# A nanobody against the helix and loops of a CBS domain protein

The surface we will look at belongs to a bacterial CBS domain-containing protein. The nanobody covered one face of a helix, where charged and hydrophobic side chains lay together, along with a neighboring loop and the edge of a strand.

Here is the target: MLKAKDLMTKDVITISPDATLADAIEILITKKISGMPVIDADKKMIGIISEKDILNFAFSGNLHNTKVKEAMTKNVTSFPPDADIDSITLAIGQHQFRRVPIVEDGKVLGIISRRDIIRVALQLGKK

And here is the starting nanobody: DVQLQASGGGSVQAGGSLRLSCVASQNLDIFTLMGWYRQVPGSQRERVALIIDEKATYAGSVEGRFTISRDNAKNSIYLQMNNLKPEDSAVYYCRALGSGDYWGQGTQVTVSS

Predicted structure:
């Protein structure tokens, strides 16, 4: 059975909670990603910042002066590296997540996207 | 645990050039976004130039005159400032952002007419 660690993207782009929303936008656009984990000074994940989060906040403040921690999603659904892919697939489908972080001891080890799941489903169909 | 040391500021006449340097105490590859910002007393700090990987972006007021670059071997980023104007006078701060957010101590640029 495939585990989260077998599928996850390991080079995760992250951002400090004290960065601005303008910083977050520049990174998301340049790296061509729609969201990324927010990591504190102790390397612990404390949230996710996404294009949706920024858009929801866009009319409430100056993007150059508003911090990521003010707009990020704080209660993030995550999975351990030994989680079964079936559990992750179910969660993504039920909650319409585009991606979930893979976390151990509060630290991000990787990310699994909806596209990653679809790719694996095609390969499992060959067995 | 990351330190940034900015240098290269000074006084020049309008039309002149300066090159700012910022040396990091760690390899630049740990940072996602690096850049230069400036601040005039009584104003908010403003973005001047950013570099993410090899892509540079600039504030409209400096585009075509300023160039940001990086040298990974020297753990350094640079700001080449050409055709300087009195309105470019400010304290210039370098920044490196990743999982941490680090700022240099600033270097004064003064452009006289």
């Amino acid at each position: 059975m495939l585990k989260a660690k077998d599928l996850m993207t390991k080079d995760v782009i992250t951002i400090s909670p004290d960065a601005t929303l303008a910083d977050a936008i520049e990174i998301l656009i340049t790296k061509k990603i729609s969201g990324m984990p927010v990591i504190d000074a102790d390397k612990k994940m404390i949230g996710i910042i996404s294009e949706k989060d920024i858009l929801n906040f866009a009319f409430s403040g100056n993007l150059h002066n508003t911090k990521v921690k003010e707009a990020m999603t704080k209660n993030v659904t995550s999975f351990p590296p030994d989680a079964d892919i079936d559990s992750i697939t179910l969660a993504i489908g039920q909650h319409q997540f585009r991606r979930v972080p893979i976390v151990e001891d509060g630290k991000v080890l990787g990310i699994i996207s909806r596209r990653d799941i679809i790719r694996v489903a095609l390969q499992l169909g060959k067995k | 645990d990351v330190q940034l040391q900015a240098s290269g500021g000074g006084s020049v006449q309008a039309g002149g050039s300066l090159r700012l340097s910022c040396v990091a105490s760690q390899n630049l590859d740990i940072f996602t976004l690096m850049g230069w910002y400036r601040q005039v007393p009584g104003s908010q700090r403003e973005r001047v130039a950013l570099i993410i990987d090899e892509k540079a972006t600039y504030a409209g007021s400096v585009e075509g005159r300023f160039t940001i670059s990086r040298d990974n071997a020297k753990n350094s980023i640079y700001l080449q400032m050409n055709n300087l104007k009195p309105e470019d006078s400010a304290v210039y701060y370098c920044r490196a952002l990743g999982s941490g957010d680090y700022w240099g101590q600033g270097t004064q640029v003064t452009v006289s007419s």

All the structures and effects that follow came from a computational model, so they are plausible predictions that have not been checked by measurement. Numbering is sequential along each chain, with no antibody scheme.

At the start, the binder's Thr32, Leu33, Leu50, Ile52 and Lys55 rested on the helix. Its Arg47, Asp53 and Arg95 formed salt bridges with the target's Glu26, Lys31 and Asp23, respectively. In CDR3, binder Leu97 and Gly98 met the loop, and Ser99 reached the strand. Each new design was made from, and compared with, the best so far, which I will call the working design.

## The helix face and CDR1

We begin with Ile52Gln in CDR2, which was computed to be strongly unfavorable. The isoleucine had lain against target Glu26, Ile27 and Thr30, and with glutamine the nanobody could not be placed reliably. A polar amide was probably a poor match for the hydrocarbon parts of those side chains.

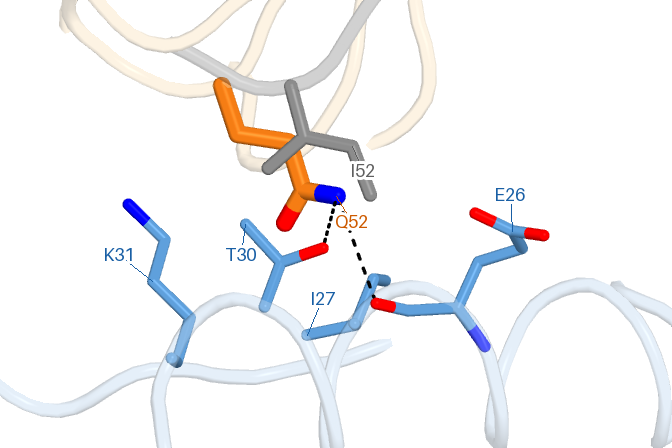
Ile52Gln, with the old side chain in gray, the new one in orange, and target Glu26, Ile27, Thr30 and Lys31 in blue. Dashes in these pictures mark polar contacts in a single prediction; the description keeps to bonds found in a majority of the models.

With Asp29Lys in CDR1, predicted binding was essentially unchanged. Neither side chain kept a hold on the target, which may explain why reversing the charge mattered so little. The aspartate stayed.

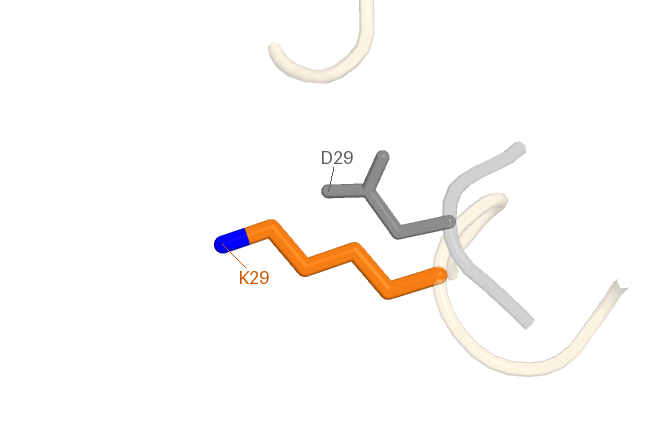
Asp29Lys, with no target residue near enough to draw.

Next came Thr32Val/Thr57Arg, and predicted binding was improved. In CDR1, valine kept the threonine's contact with target Ile27 and added Ile13. In CDR2, Thr57 had only grazed target Glu26, whereas arginine formed a salt bridge with it. Binder Asp53 also settled against target Lys31.

Both mutations made chemical sense: a methyl replaced a hydroxyl beside hydrophobic residues, and a long, positive side chain reached an acid. Their shares of the gain could not be separated, and both entered the working design.

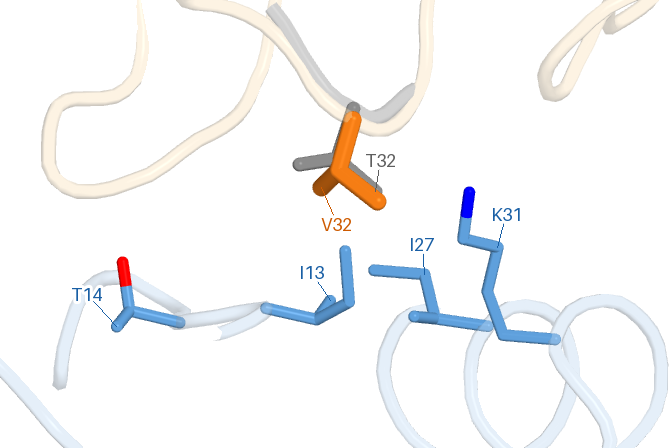
Thr32Val beside target Ile13, Thr14, Ile27 and Lys31.

## CDR2 and the tip of CDR3

Ile52Ala/Ser99Gly was predicted to be very harmful. Binder Ile52 now touched target Lys31 as well as Glu26, Ile27 and Thr30, while Ser99 leaned on target Ile39. With both side chains cut back, no dependable complex emerged. Lost packing was a likely cause, though this design alone could not tell us at which site.

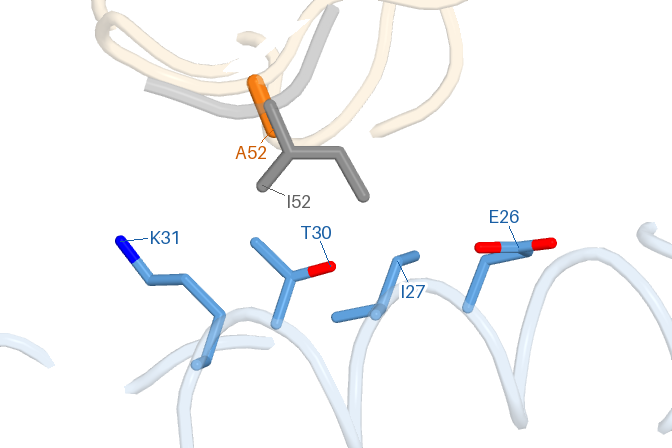
Ile52Ala laid onto the working design's pose, with target Glu26, Ile27, Thr30 and Lys31.

Ser99Gly on its own was predicted to be harmless, with no clear gain, and was not kept. The serine's packing on target Ile39 gave way to faint contacts with Thr14, Ile15, Ser16, Ile39 and Asp40. That pointed to Ile52Ala as the trouble in the previous pair, presumably because alanine was too small to cover the helix.

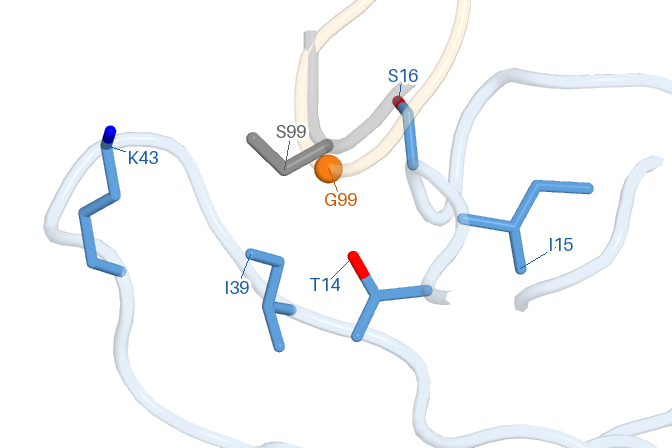
Ser99Gly near target Thr14, Ile15, Ser16, Ile39 and Lys43.

Back in CDR2, Asp53Leu sharply reduced predicted binding. The aspartate had both rested on target Lys31 and paired with its charge, and the leucine design found no convincing position. Leucine can pack but cannot make a salt bridge, so the charge probably mattered here.

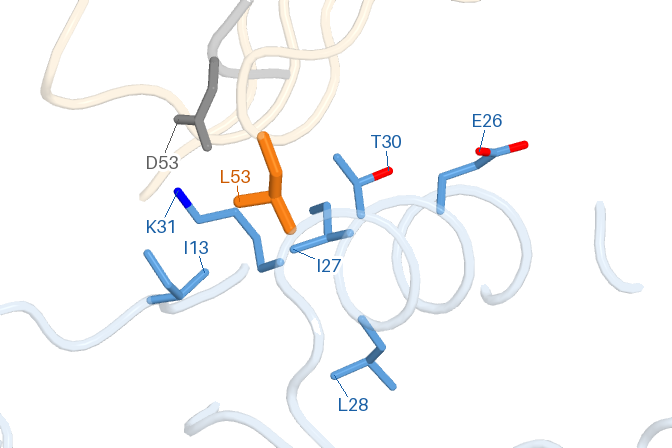
Asp53Leu overlaid on the working design's pose, with target Ile13, Glu26, Ile27, Leu28, Thr30 and Lys31.

## CDR3 along the target's loop

Gly98Asp was computed to be unfavorable. The backbone hydrogen bond from this position to the backbone of target Ser16 survived, and binder Ser99 gained a hydrogen bond to target Lys43. Farther away, however, binder Val32 lost target Ile13, and binder Ile52 lost target Lys31. Making room for a side chain may have shifted the nanobody on the helix.

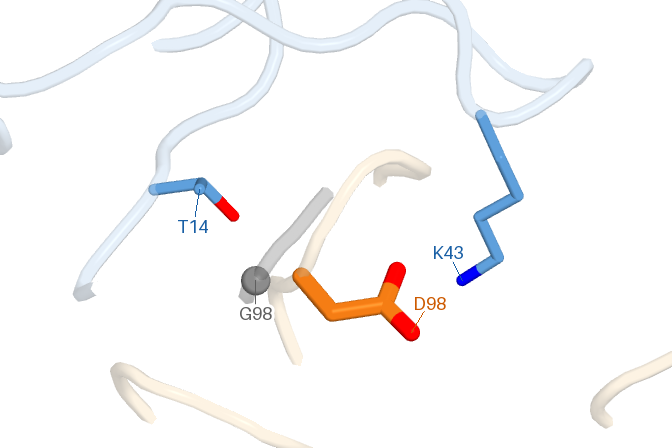
Gly98Asp with target Thr14 and Lys43.

For Arg95Leu/Gly98Thr/Ser99Val, predicted binding was greatly reduced. The original residues had supplied the salt bridge to target Asp23, the backbone bond to Ser16 and the packing on Ile39. Their replacements gave no trustworthy arrangement. Removing the charge could have been responsible, as could stiffening CDR3 with beta-branched residues.

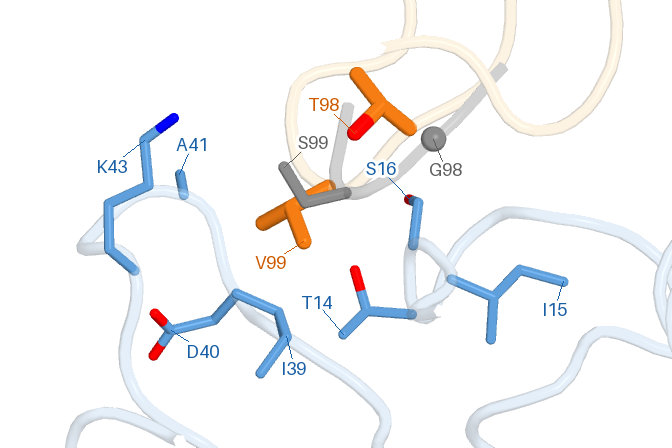
Gly98Thr and Ser99Val placed on the working design's pose, near target residues including Thr14, Ser16, Ile39 and Lys43.

Asp101Asn was predicted to be helpful, and it joined the working design. Both side chains only brushed target Ser16, Asp18 and Ala19. Meanwhile binder Val32 and Ile52 lost their respective contacts with target Ile13 and Lys31, so the contacts did not explain the gain. One possibility is that a neutral amide eased repulsion from target Asp18. Notice that the same losses had accompanied Gly98Asp, which makes them a doubtful explanation for that result.

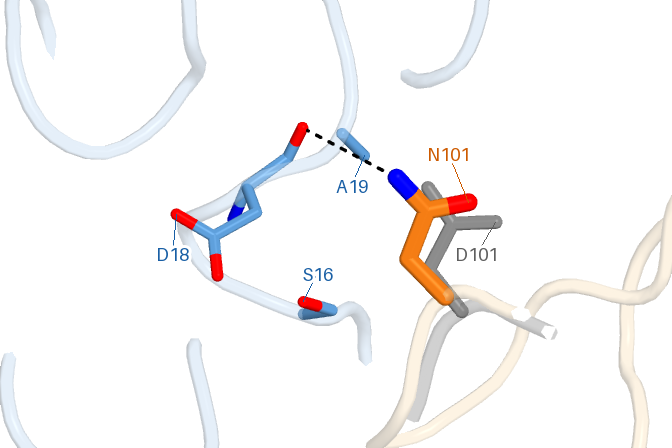
Asp101Asn next to target Ser16, Asp18 and Ala19.

The pair Arg95Gly/Ser99Val was computed to be highly unfavorable. Arginine had bridged to target Asp23 and serine had touched Ile39, but now the binding geometry was uncertain. The missing salt bridge was again a natural suspect, although both designs lacking it so far also carried Ser99Val.

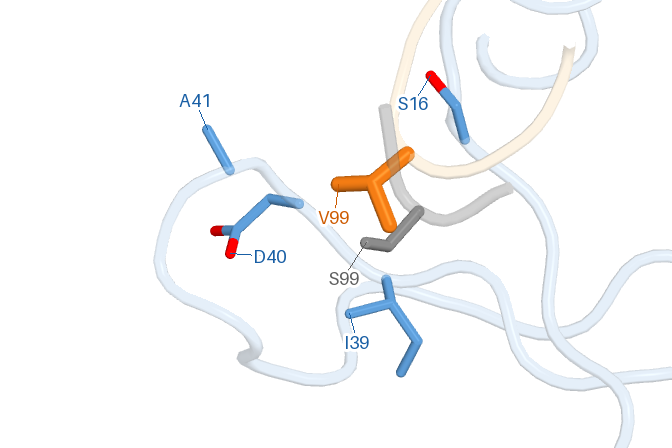
Ser99Val superimposed on the working design's pose, with target Ser16, Ile39, Asp40 and Ala41.

## The helix and the rim of the site

Leu33Ala/Arg57Lys reduced predicted binding by a wide margin. In CDR1, leucine had spanned target Asp23 and Ile27, while alanine reached only Ile27. Lysine at binder position 57 preserved the salt bridge to target Glu26 and packed against it too. That suggested the leucine's lost bulk as the cause, though neither mutation was tried alone.

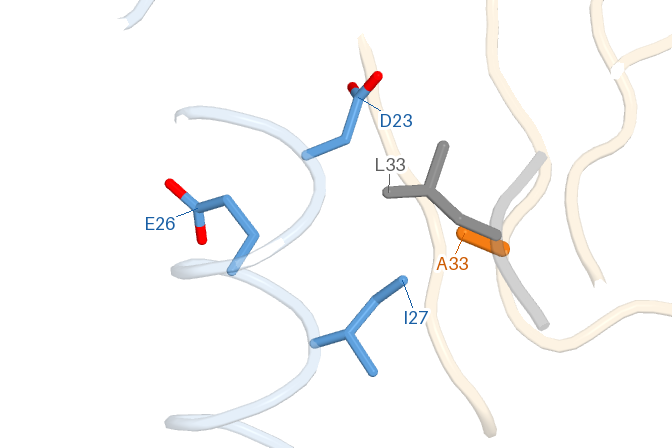
Leu33Ala facing target Asp23, Glu26 and Ile27.

Then came Lys55Thr/Ala56Gly/Ser99Gly, predicted to be severely harmful. In CDR2, threonine kept the lysine's contact with target Thr30, and position 56 had no stable contact before or after. Gly99 gave up the packing on target Ile39 and merely skimmed Ala41 and Lys43. The backbone bond between binder Gly98 and target Ser16 also disappeared. Since Ser99Gly had been harmless alone, the CDR2 mutations or the combination may have loosened the binding loops.

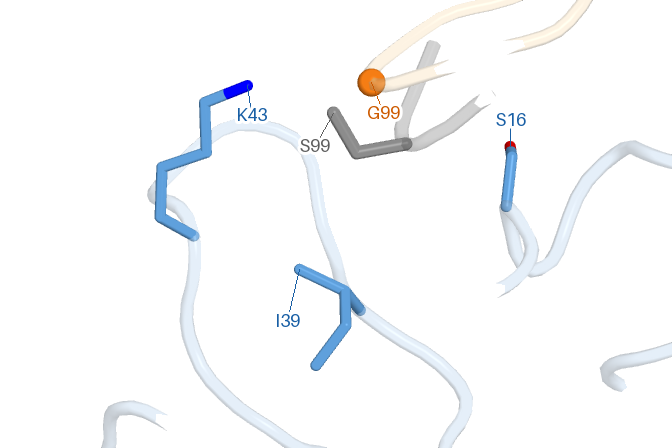
Ser99Gly with target Ser16, Ile39 and Lys43.

Asp29Arg left predicted binding about where it was, and was not carried forward. Like aspartate and lysine, arginine made no lasting contact from this CDR1 position. Binder Arg47 lost some packing on target Glu26, at no evident cost.

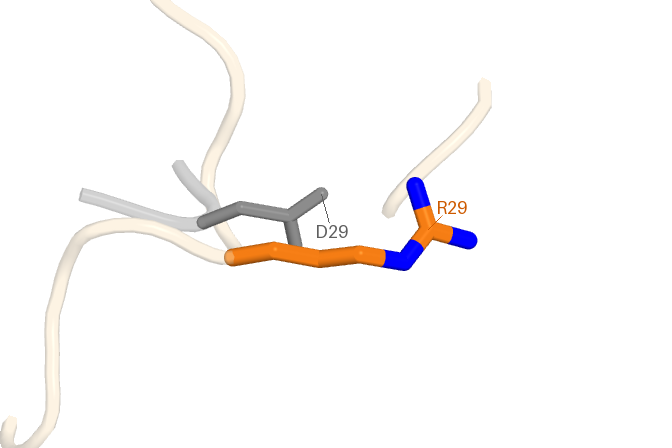
Asp29Arg, with no target residue within drawing range.

Met34Leu/Glu54Thr/Ser99Gly was computed to be favorable and became the working design. Positions 34 in CDR1 and 54 in CDR2 had no persistent target contact in either form. Gly99 traded packing on target Ile39 for light touches on Thr14, Ile15, Ser16 and Ile39, and binder Ile52 regained target Lys31. Given the earlier neutral result for Ser99Gly, the other mutations may have helped by shaping the loops, but no single one could be credited.

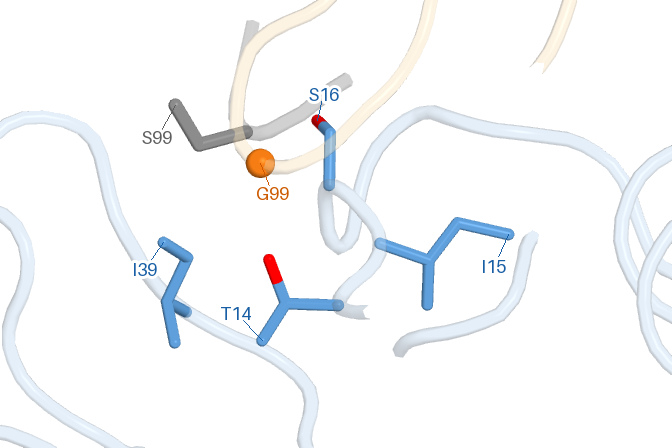
Ser99Gly alongside target Thr14, Ile15, Ser16 and Ile39.

## Opposite the target's acidic residues

With Ile52Ser/Arg57Ile, predicted binding was drastically reduced. Ile52 had covered target Glu26, Ile27, Thr30 and Lys31, and Arg57 had both packed on Glu26 and paired with its charge. The new design had no well-defined placement. Both swaps were plausibly mismatches, with a small polar residue facing a hydrophobic patch and a hydrocarbon facing an acid.

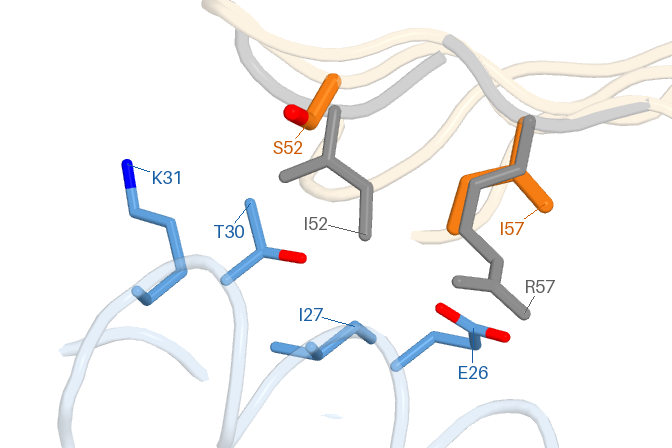
Ile52Ser and Arg57Ile laid onto the working design's pose, with target Glu26, Ile27, Thr30 and Lys31.

Arg57Thr/Asn101Ala was predicted to be strongly harmful. It removed the arginine that bridged to target Glu26 and the asparagine that skirted Ser16, Asp18 and Ala19, and no reliable complex remained. The lost bridge probably contributed. Still, the starting nanobody had docked with Thr57, so the alanine or the intervening mutations may also have mattered.

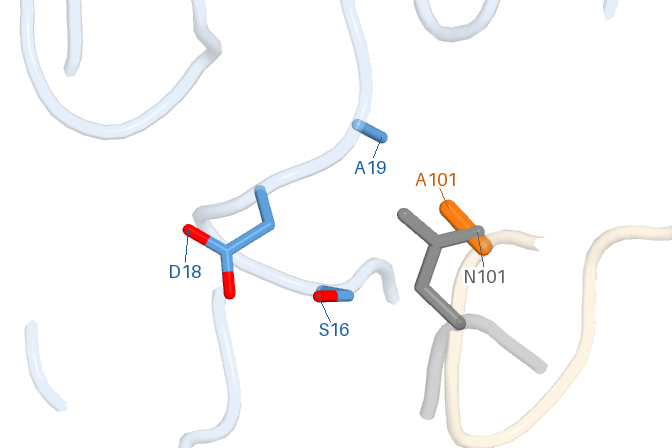
Asn101Ala near target Ser16, Asp18 and Ala19.

In CDR3, Arg95Leu/Gly98Arg/Asn101His was computed to be very unfavorable. These positions had provided the bridge to target Asp23, the backbone bond to Ser16 and glancing contacts around Asp18. The mutated nanobody could not be positioned with confidence. An arginine at position 98 apparently did not stand in for the one at 95, although any of the mutations could have done damage.

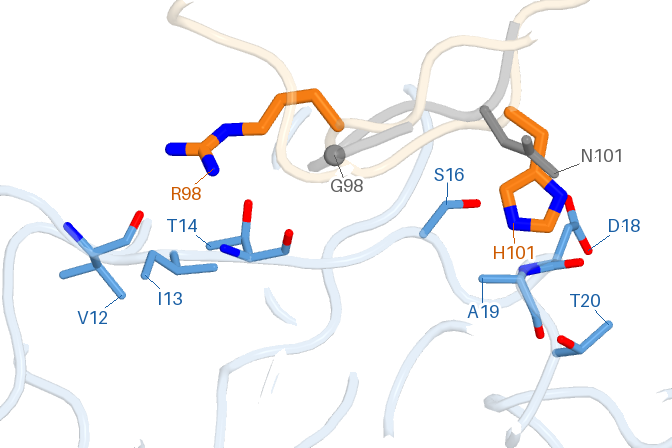
Gly98Arg and Asn101His overlaid on the working design's pose, with target residues including Thr14, Ser16, Asp18 and Ala19.

## The whole interface

The best design was the one that introduced Met34Leu/Glu54Thr/Ser99Gly. Altogether it carried Thr32Val/Met34Leu/Glu54Thr/Thr57Arg/Ser99Gly/Asp101Asn. Its predicted binding was greatly improved over the start, and its interface was modelled with confidence.

Here is its sequence: DVQLQASGGGSVQAGGSLRLSCVASQNLDIFVLLGWYRQVPGSQRERVALIIDTKARYAGSVEGRFTISRDNAKNSIYLQMNNLKPEDSAVYYCRALGGGNYWGQGTQVTVSS

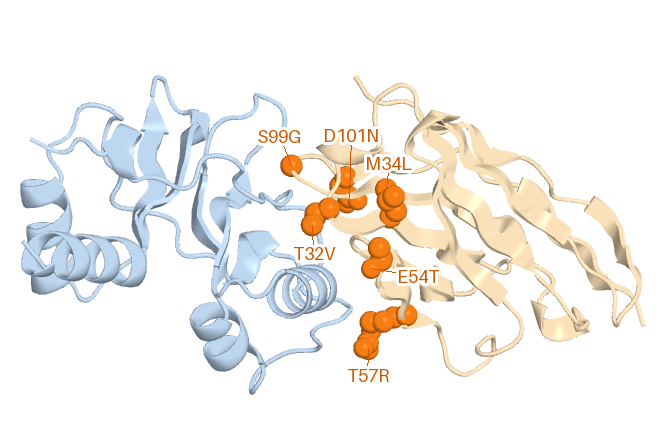
The final complex, with the target in pale blue, the binder in pale orange, and side chains that differ from the start as orange spheres.

So what did this target want from a binder? The predictions favored a hydrophobic center over the helix, with binder Ile52, Leu33 and Val32 gathered on target Ile27. Around it they favored complementary charges: binder Asp53 against target Lys31, Arg47 and Arg57 against target Glu26, and Arg95 against target Asp23. The evidence was most direct for Ile52 and Asp53, since positions 32, 33, 57 and 95 changed only in combinations and Arg47 was never varied.

Along the target's loop, the predictions favored glycine at binder position 98, bonded through its backbone to target Ser16, and neutral asparagine over aspartate at 101. Binder position 99 accepted serine or glycine, and position 29 tolerated either charge. What they argued against was shrinking the hydrophobic center or making it polar, removing the charged partners around it, and crowding the tip of CDR3 with larger side chains.